# Nanobody mutations against a Rhizobium DUF982 domain-containing protein

Target, the DUF982 domain-containing protein from Rhizobium: MTPTAQLNRAICVQRGYLVDEVKTLDEVLEYLESWPQERRGLAYETLYRACREAAAGRFPVSAVAENFRRFVKRHHMLAETHPTRAFTN

Starting nanobody, numbered sequentially along the chain: QVQLVESGGGLVQAGGSLRLSCAASGFIENILKMGWYRQAPGKEREFVAAIVTLTGRAYYADSVKGRFTISRDNAKNTVYLQMNSLKPEDTAVYYCAVLTFVPFPGFGLELYWGQGTQVTVSS

All structures and outcomes below came from computational prediction, and none was tested experimentally.

## Thr53His

Consider Thr53His, which was predicted to improve binding over the starting design. Neither side chain made a lasting target contact from this CDR2 position. Binder Leu109 gained packing against target Tyr31, so the effect may have been indirect, but the contacts gave no clear explanation. This variant became the incumbent.

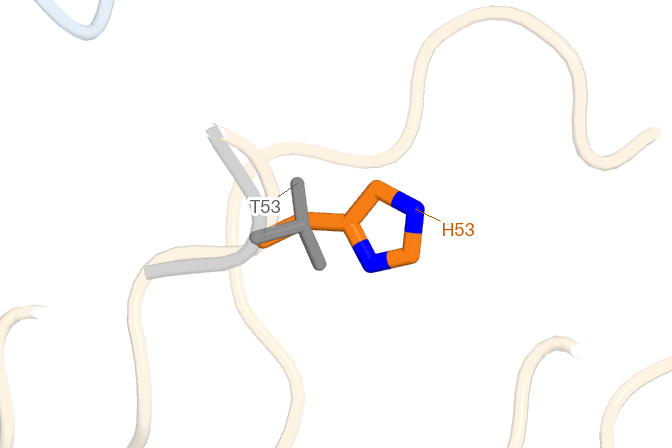
Thr53His, with no target residue near enough to draw; close-ups show old side chains in gray, new ones in orange and target residues in blue. Only one of the repeated predictions is pictured each time, with dashes for its possible hydrogen bonds; the description keeps to bonds found in a majority of the models.

## Thr55Arg/Tyr59Trp

Taken together, Thr55Arg/Tyr59Trp appeared to favor binding in the model. In CDR2, Thr55 had hydrogen-bonded to target Glu30. Arginine reached farther, forming salt bridges with target Asp26 and Glu33 and lying against Leu29 and Glu30. A long cation plausibly suited this acidic helix, despite target Arg52 nearby.

Position 59 traded a hydrogen bond to target Glu27 and contact with Thr88 for packing against Phe87 and a hydrogen bond to its backbone. Either mutation could have driven the gain, and both were carried forward.

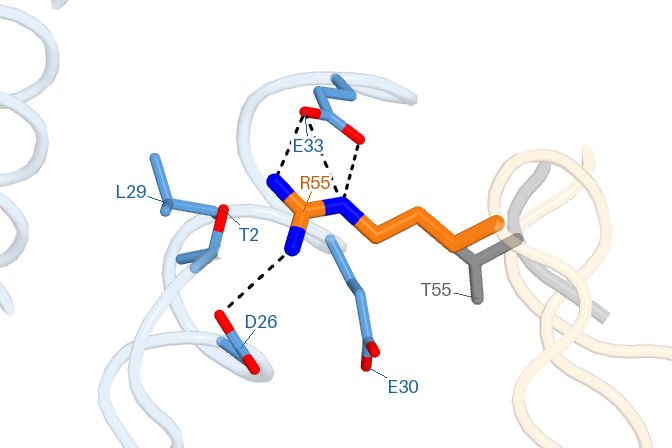
Thr55Arg beside target Asp26, Leu29, Glu30 and Glu33.

## Lys33Asn/Leu111Trp

The Lys33Asn/Leu111Trp variant's predicted binding fell far below the incumbent's, and the model could not place it reliably. Lys33 in CDR1 had formed a salt bridge with target Asp20 and touched Phe87, while Leu111 in CDR3 had rested against target Leu18 and Phe87. Lost charge pairing or crowding by tryptophan could have been responsible.

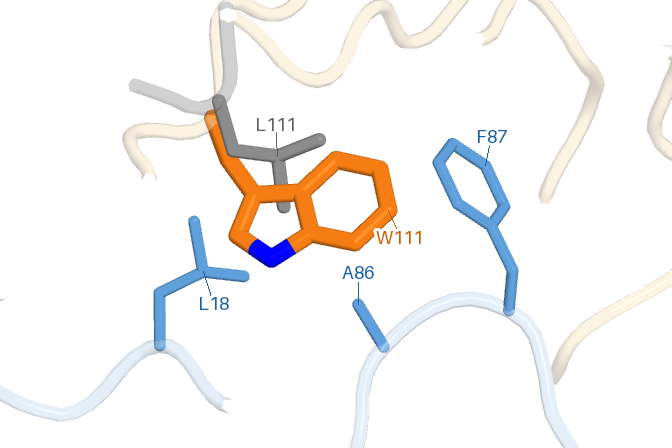
Leu111Trp laid onto the earlier design's pose, near target Leu18, Ala86 and Phe87.

## Val52Leu/Leu109Ile

Consider Val52Leu/Leu109Ile, which improved predicted binding. In CDR2, Val52 had touched only target Glu30, whereas leucine also reached Asp26 and Glu27. In CDR3, position 109 moved from target Tyr31 to the hydrophobic strand residues Val13 and Leu18.

The backbone of binder His53 and Leu54 gained hydrogen bonds to target Glu30, although the salt bridges from binder Arg55 to Asp26 and from binder Arg57 to Glu30 disappeared. A closer fit may have outweighed those losses. Both mutations joined the incumbent.

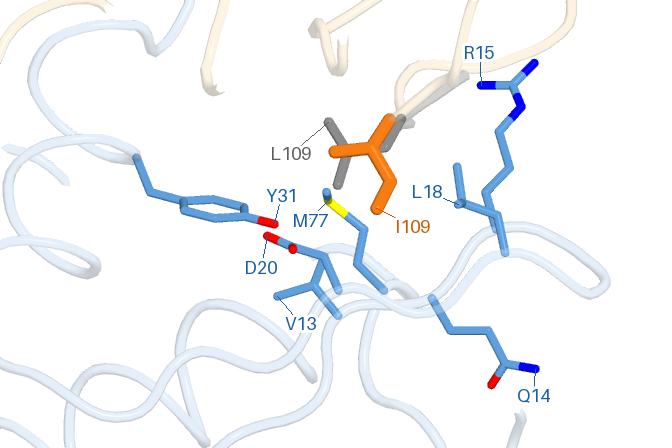
Leu109Ile among target Val13, Arg15, Leu18 and Tyr31.

## Arg55His/Leu111Trp

As a pair, Arg55His/Leu111Trp appeared to strongly disfavor binding in the prediction. Histidine, shorter and mostly uncharged, lost arginine's salt bridge to target Glu33 and only grazed Asp26 and Glu30. Trp111 kept target Leu18 but lost Phe87. The whole nanobody shifted, and binder Arg57 lost its salt bridge to target Glu27. Trp111 had now appeared in two poor variants, though never alone.

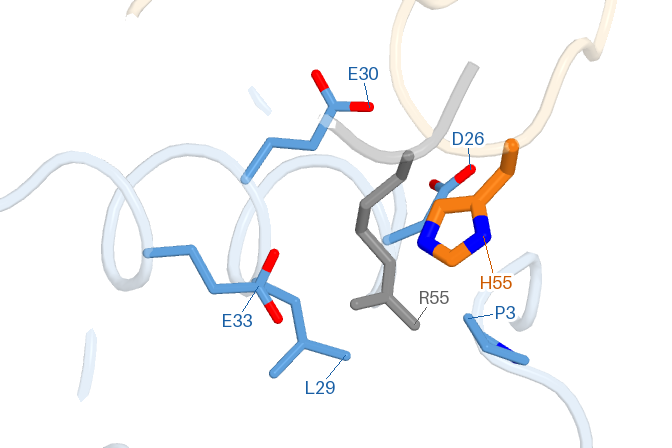
Arg55His facing target Asp26, Leu29, Glu30 and Glu33.

## Arg55His/Gly108Leu

The Arg55His/Gly108Leu variant's modelled binding badly underperformed the incumbent's. This time His55 hydrogen-bonded to target Glu30 and touched Thr2, Asp26 and Leu29, but the Glu33 salt bridge was again missing. In CDR3, Leu108 pressed against target Arg15, which glycine had only brushed. Binder residues 30 to 32 lost their contacts with target Ser34. The missing charge or a stiffer CDR3 might each have contributed.

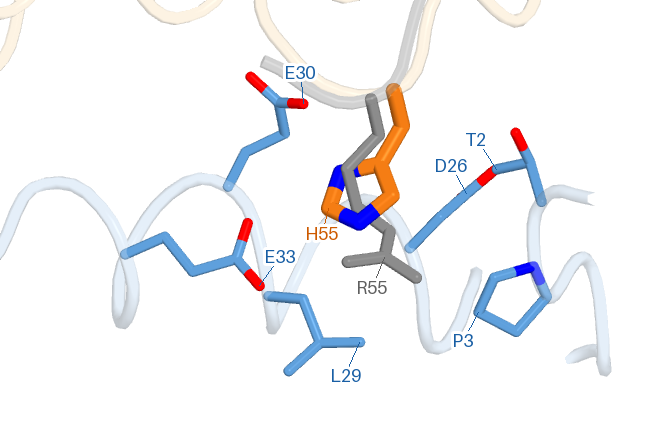
Arg55His with target Thr2, Asp26, Leu29, Glu30 and Glu33.

## Phe101His

Consider Phe101His, which sharply worsened predicted binding. Phe101 in CDR3 had covered a largely hydrophobic patch of target Tyr31, Ser34, Trp35, Pro36 and Met77. Histidine no longer reached Pro36 or Met77, and CDR1 lost its hold on target Ser34. As a lone mutation, this was direct evidence that the position mattered, probably because a smaller, more polar ring covered the patch poorly.

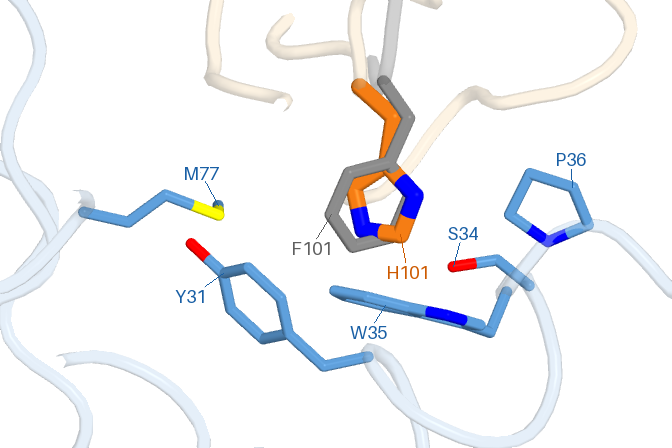
Phe101His against target Tyr31, Ser34, Trp35, Pro36 and Met77.

## Gly35Phe/Phe101Trp

Taken together, Gly35Phe/Phe101Trp appeared roughly binding-neutral in the model. Trp101 covered the same target patch as phenylalanine and added a hydrogen bond to Ser34. At the end of CDR1, Gly35 had skimmed target Phe87, whereas Phe35 met Thr88.

Binder Lys33 gained a salt bridge to target Glu27, while binder Asn30 and Ile31 lost their hydrogen bonds to Ser34. Gains and losses may have cancelled, and the incumbent stayed.

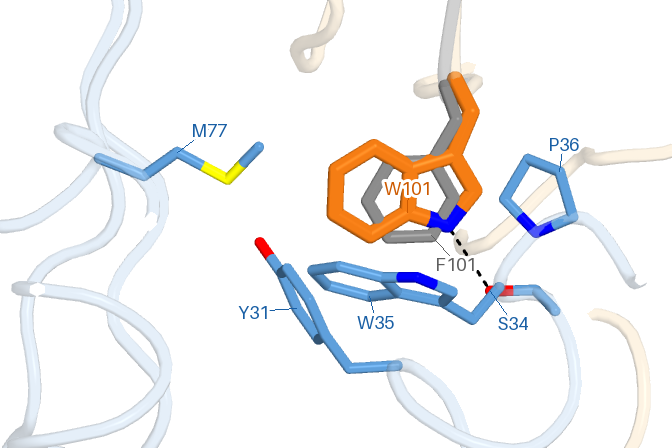
Phe101Trp over target Tyr31, Ser34, Trp35, Pro36 and Met77.

## Leu32Tyr/Arg57Gly

The Leu32Tyr/Arg57Gly variant's computed binding trailed the incumbent's by a wide margin. In CDR1, Tyr32 kept leucine's contacts with target Glu30, Tyr31 and Ser34 and added a hydrogen bond to Asp20. In CDR2, glycine gave up Arg57's salt bridges to target Asp26 and Glu27 and its hydrogen bond to Thr24.

Binder Lys33 and Arg55 picked up those acids, apparently without compensating. Losing Arg57 seemed the likelier cause, although binder Phe101 also came off target Met77 and the tyrosine could not be cleared.

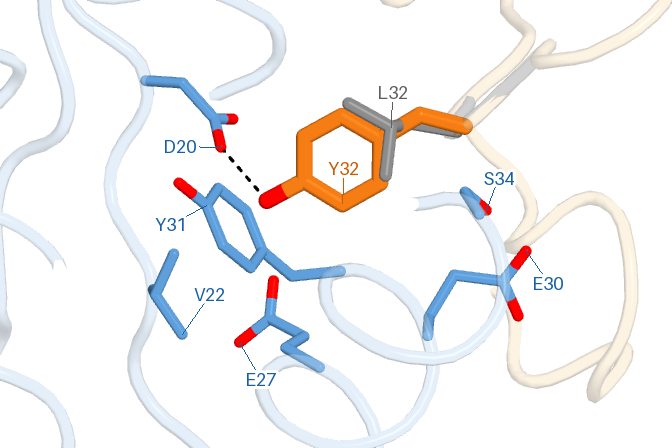
Leu32Tyr near target Asp20, Glu30, Tyr31 and Ser34.

## Phe101Ser

Consider Phe101Ser, which was expected to weaken binding greatly. Serine made only a glancing contact with target Ser34, leaving the rest of phenylalanine's patch. Backbone hydrogen bonds from binder Ile31 to target Ser34 and from binder Gly106 to target Arg15 also went. This suggested that the large ring both buried hydrophobic surface and helped seat the surrounding loops.

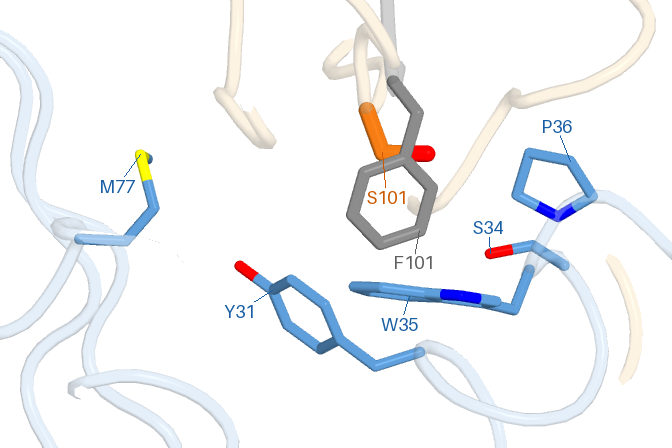
Phe101Ser opposite target Tyr31, Ser34, Trp35, Pro36 and Met77.

## Leu54Pro/Arg55Pro

In combination, Leu54Pro/Arg55Pro appeared highly unfavorable for predicted binding, and no dependable binding orientation emerged. Both original CDR2 residues had made backbone hydrogen bonds to target Glu30. Proline has no amide hydrogen to donate and restricts the backbone, so it probably disrupted this arrangement. Arg55's salt bridge to target Glu33 was also no longer possible.

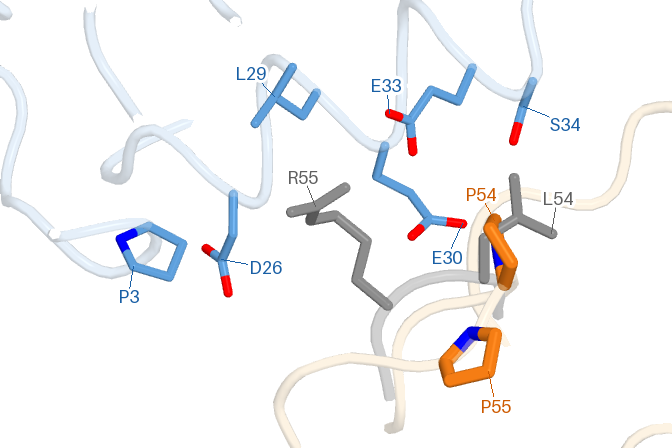
Leu54Pro/Arg55Pro laid onto the earlier design's pose, beside target Asp26, Leu29, Glu30 and Glu33.

## Phe101Trp/Gly108Ser

The Phe101Trp/Gly108Ser variant's predicted binding was far poorer than the incumbent's. Trp101 hydrogen-bonded to target Ser34 and touched Trp35, but missed Tyr31, Pro36 and Met77. Ser108 leaned on target Arg15, and CDR1 again lost its Ser34 contacts.

Tryptophan had been tolerated alongside Phe35, so its effect seemed to depend on context. Gly108 may have allowed a loop shape that seated the ring, or Phe35 may have compensated earlier.

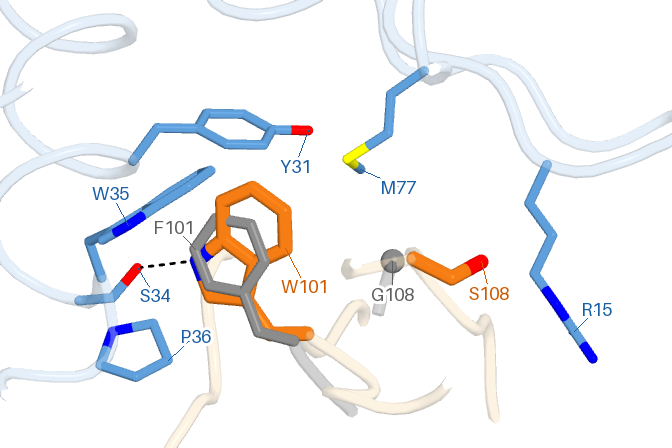
Phe101Trp/Gly108Ser with target Arg15, Tyr31, Ser34, Trp35, Pro36 and Met77.

## Asn30Glu/Leu99Phe

Consider Asn30Glu/Leu99Phe, which severely reduced modelled binding. Asn30 in CDR1 had hydrogen-bonded to the backbone of target Ser34 and touched Pro36, whereas glutamate merely rested against Ser34. In CDR3, Phe99 kept leucine's contacts with target Leu18 and Asp20 and added Phe87, but binder Phe101 lost target Pro36 and Met77. Extra bulk may have displaced the loop, or the new negative charge may have suited this acidic surface poorly.

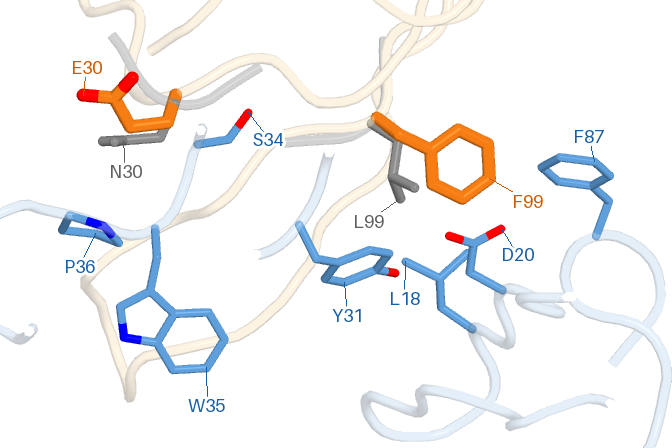
Asn30Glu/Leu99Phe near target Leu18, Asp20, Ser34, Pro36 and Phe87.

## Asn30Arg/Phe101Gln

Taken as a pair, Asn30Arg/Phe101Gln appeared to cost a great deal of predicted binding. Arg30 kept contact with target Pro36 but lost the hydrogen bond to Ser34. Of phenylalanine's target patch, Gln101 retained only Trp35. Given the histidine and serine results, the polar residue at 101 could have accounted for the drop, leaving arginine's contribution unknown.

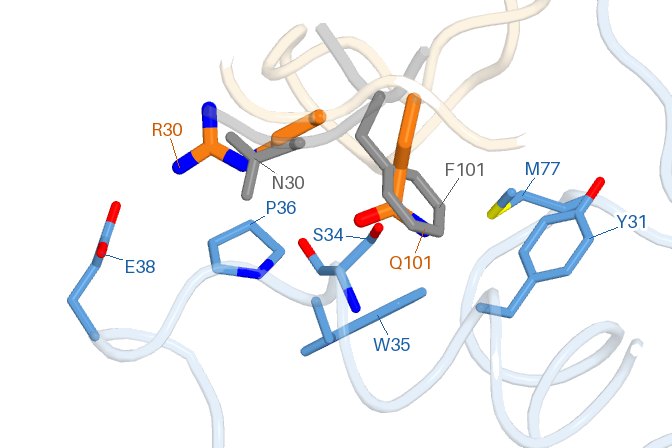
Asn30Arg/Phe101Gln around target Ser34, Trp35, Pro36, Glu38 and Met77.

## Leu32Pro/Gly35Glu

The Leu32Pro/Gly35Glu variant's computed binding came in far behind the incumbent's. Pro32 touched the same target residues as leucine, namely Glu30, Tyr31 and Ser34. Glu35 formed a salt bridge with target Arg15 but sat close to the like-charged Asp20. The nanobody shifted, losing the contacts from binder Gly106 to target Arg15 and from binder Ile109 to target Val13. Repulsion or a proline-distorted CDR1 could have moved it.

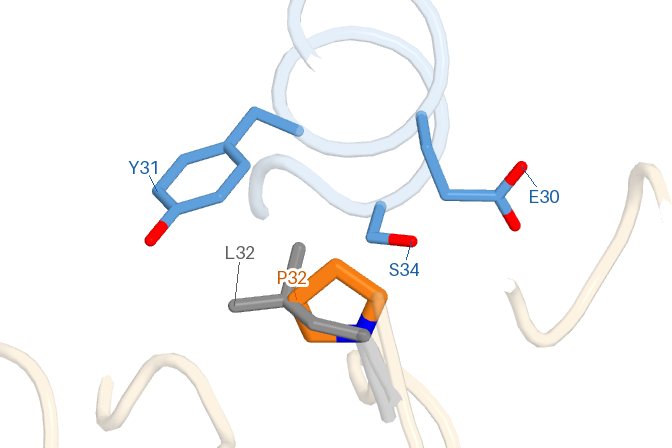
Leu32Pro beside target Glu30, Tyr31 and Ser34.

## Arg55Met/Phe107Met

Consider Arg55Met/Phe107Met, which heavily impaired predicted binding. Met55 preserved arginine's packing along the target helix and the backbone hydrogen bond to Glu30, but could not form the salt bridge to Glu33. In CDR3, Met107 kept phenylalanine's contacts with target Trp35, Pro36 and Arg39 but lost Met77. So much contact survived that charge at 55, a rigid ring at 107, or both seemed important.

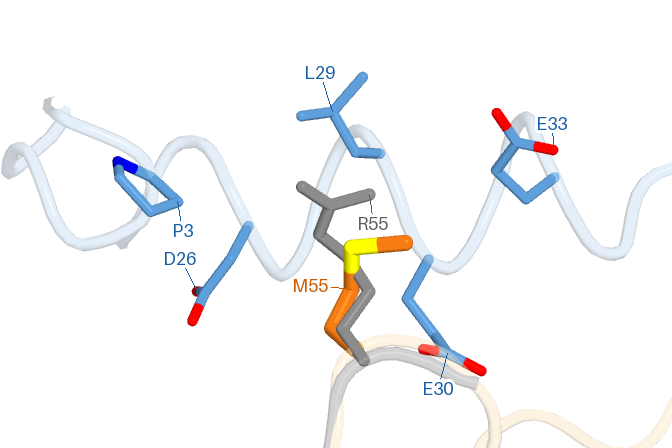
Arg55Met along target Asp26, Leu29, Glu30 and Glu33.

## Leu54Ser/Ile109Phe

Together, Leu54Ser/Ile109Phe appeared to disfavor binding in the model, though less drastically. Ser54 kept the backbone hydrogen bond to target Glu30 but exchanged leucine's packing against Glu30 and Glu33 for a hydrogen bond to Glu33. Phe109 spread beyond target Val13 and Leu18 to Gln14, Arg15, Asp20 and Tyr31.

Meanwhile, binder Phe101 and Phe107 both lost target Met77. The larger residue at 109 may have gained its contacts at their expense, though the lost Leu54 packing could also have mattered.

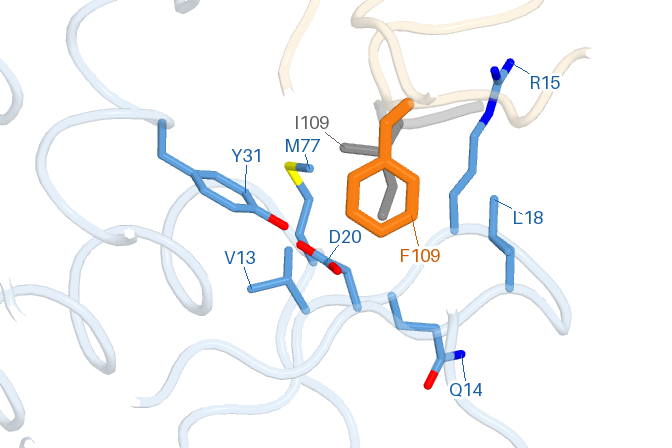
Ile109Phe among target Val13, Gln14, Arg15, Leu18, Asp20, Tyr31 and Met77.

## Leu32Val/Lys33Val

The Leu32Val/Lys33Val variant's predicted binding greatly underperformed the incumbent's, with no trustworthy complex to inspect. Leu32 had lain against target Glu30, Tyr31 and Ser34, and valine offered less reach. Val33 could not replace lysine's salt bridge to target Asp20. Both variants lacking Lys33 lost a well-defined pose, which implicated the lysine without isolating it.

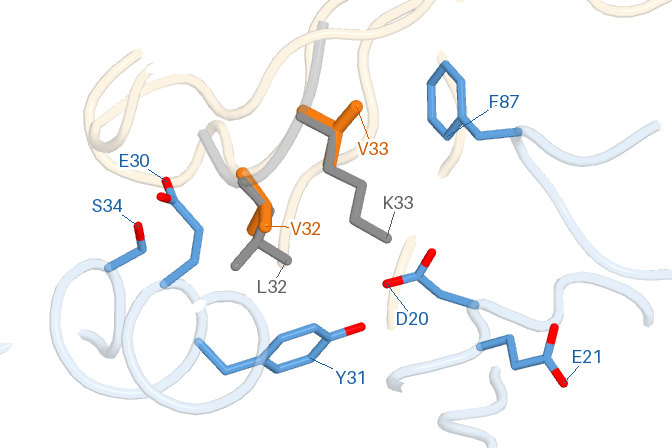
Leu32Val/Lys33Val laid onto the earlier design's pose, near target Asp20, Glu30, Tyr31, Ser34 and Phe87.

## The resulting design

The best design carried Val52Leu/Thr53His/Thr55Arg/Tyr59Trp/Leu109Ile. It had a confidently modelled interface and was predicted to bind far better than the starting nanobody.

Final sequence: QVQLVESGGGLVQAGGSLRLSCAASGFIENILKMGWYRQAPGKEREFVAAILHLRGRAWYADSVKGRFTISRDNAKNTVYLQMNSLKPEDTAVYYCAVLTFVPFPGFGIELYWGQGTQVTVSS

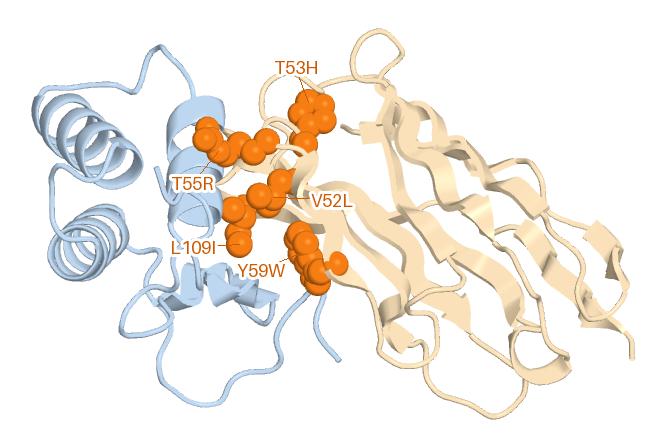
The final complex, with the target in pale blue, the binder in pale orange and side chains that differ from the start as orange spheres.

## What this target wants from a binder

The predictions favored a large hydrophobic aromatic at binder position 101, covering target Tyr31, Trp35, Pro36 and Met77, with binder Phe107 alongside. Phenylalanine at 101 was the best-supported requirement, since histidine and serine each did badly alone and tryptophan was tolerated in only one pairing.

Most other preferences rested on paired mutations and were less certain. Against the acidic target helix, the predictions favored binder Arg55 and Arg57, leucines at 52 and 54, and a CDR2 backbone able to hydrogen-bond to target Glu30. His53 helped without a direct side-chain contact. In CDR1, they favored Lys33 opposite target Asp20, and Asn30 and Leu32 against target Ser34.

Target Val13 and Leu18 appeared to suit medium aliphatic side chains, supplied by binder Leu99, Ile109 and Leu111. Target Phe87 was enclosed by binder Tyr37, Phe47 and Trp59, among others, although the first two were never varied.

The predictions argued against small or polar residues at binder 101, removing the positive charges at 33, 55 or 57, prolines in the contacting stretches of CDR1 and CDR2, and extra bulk at 99, 108, 109 or 111. New contacts at a mutated position often accompanied worse predicted binding when established contacts elsewhere were lost.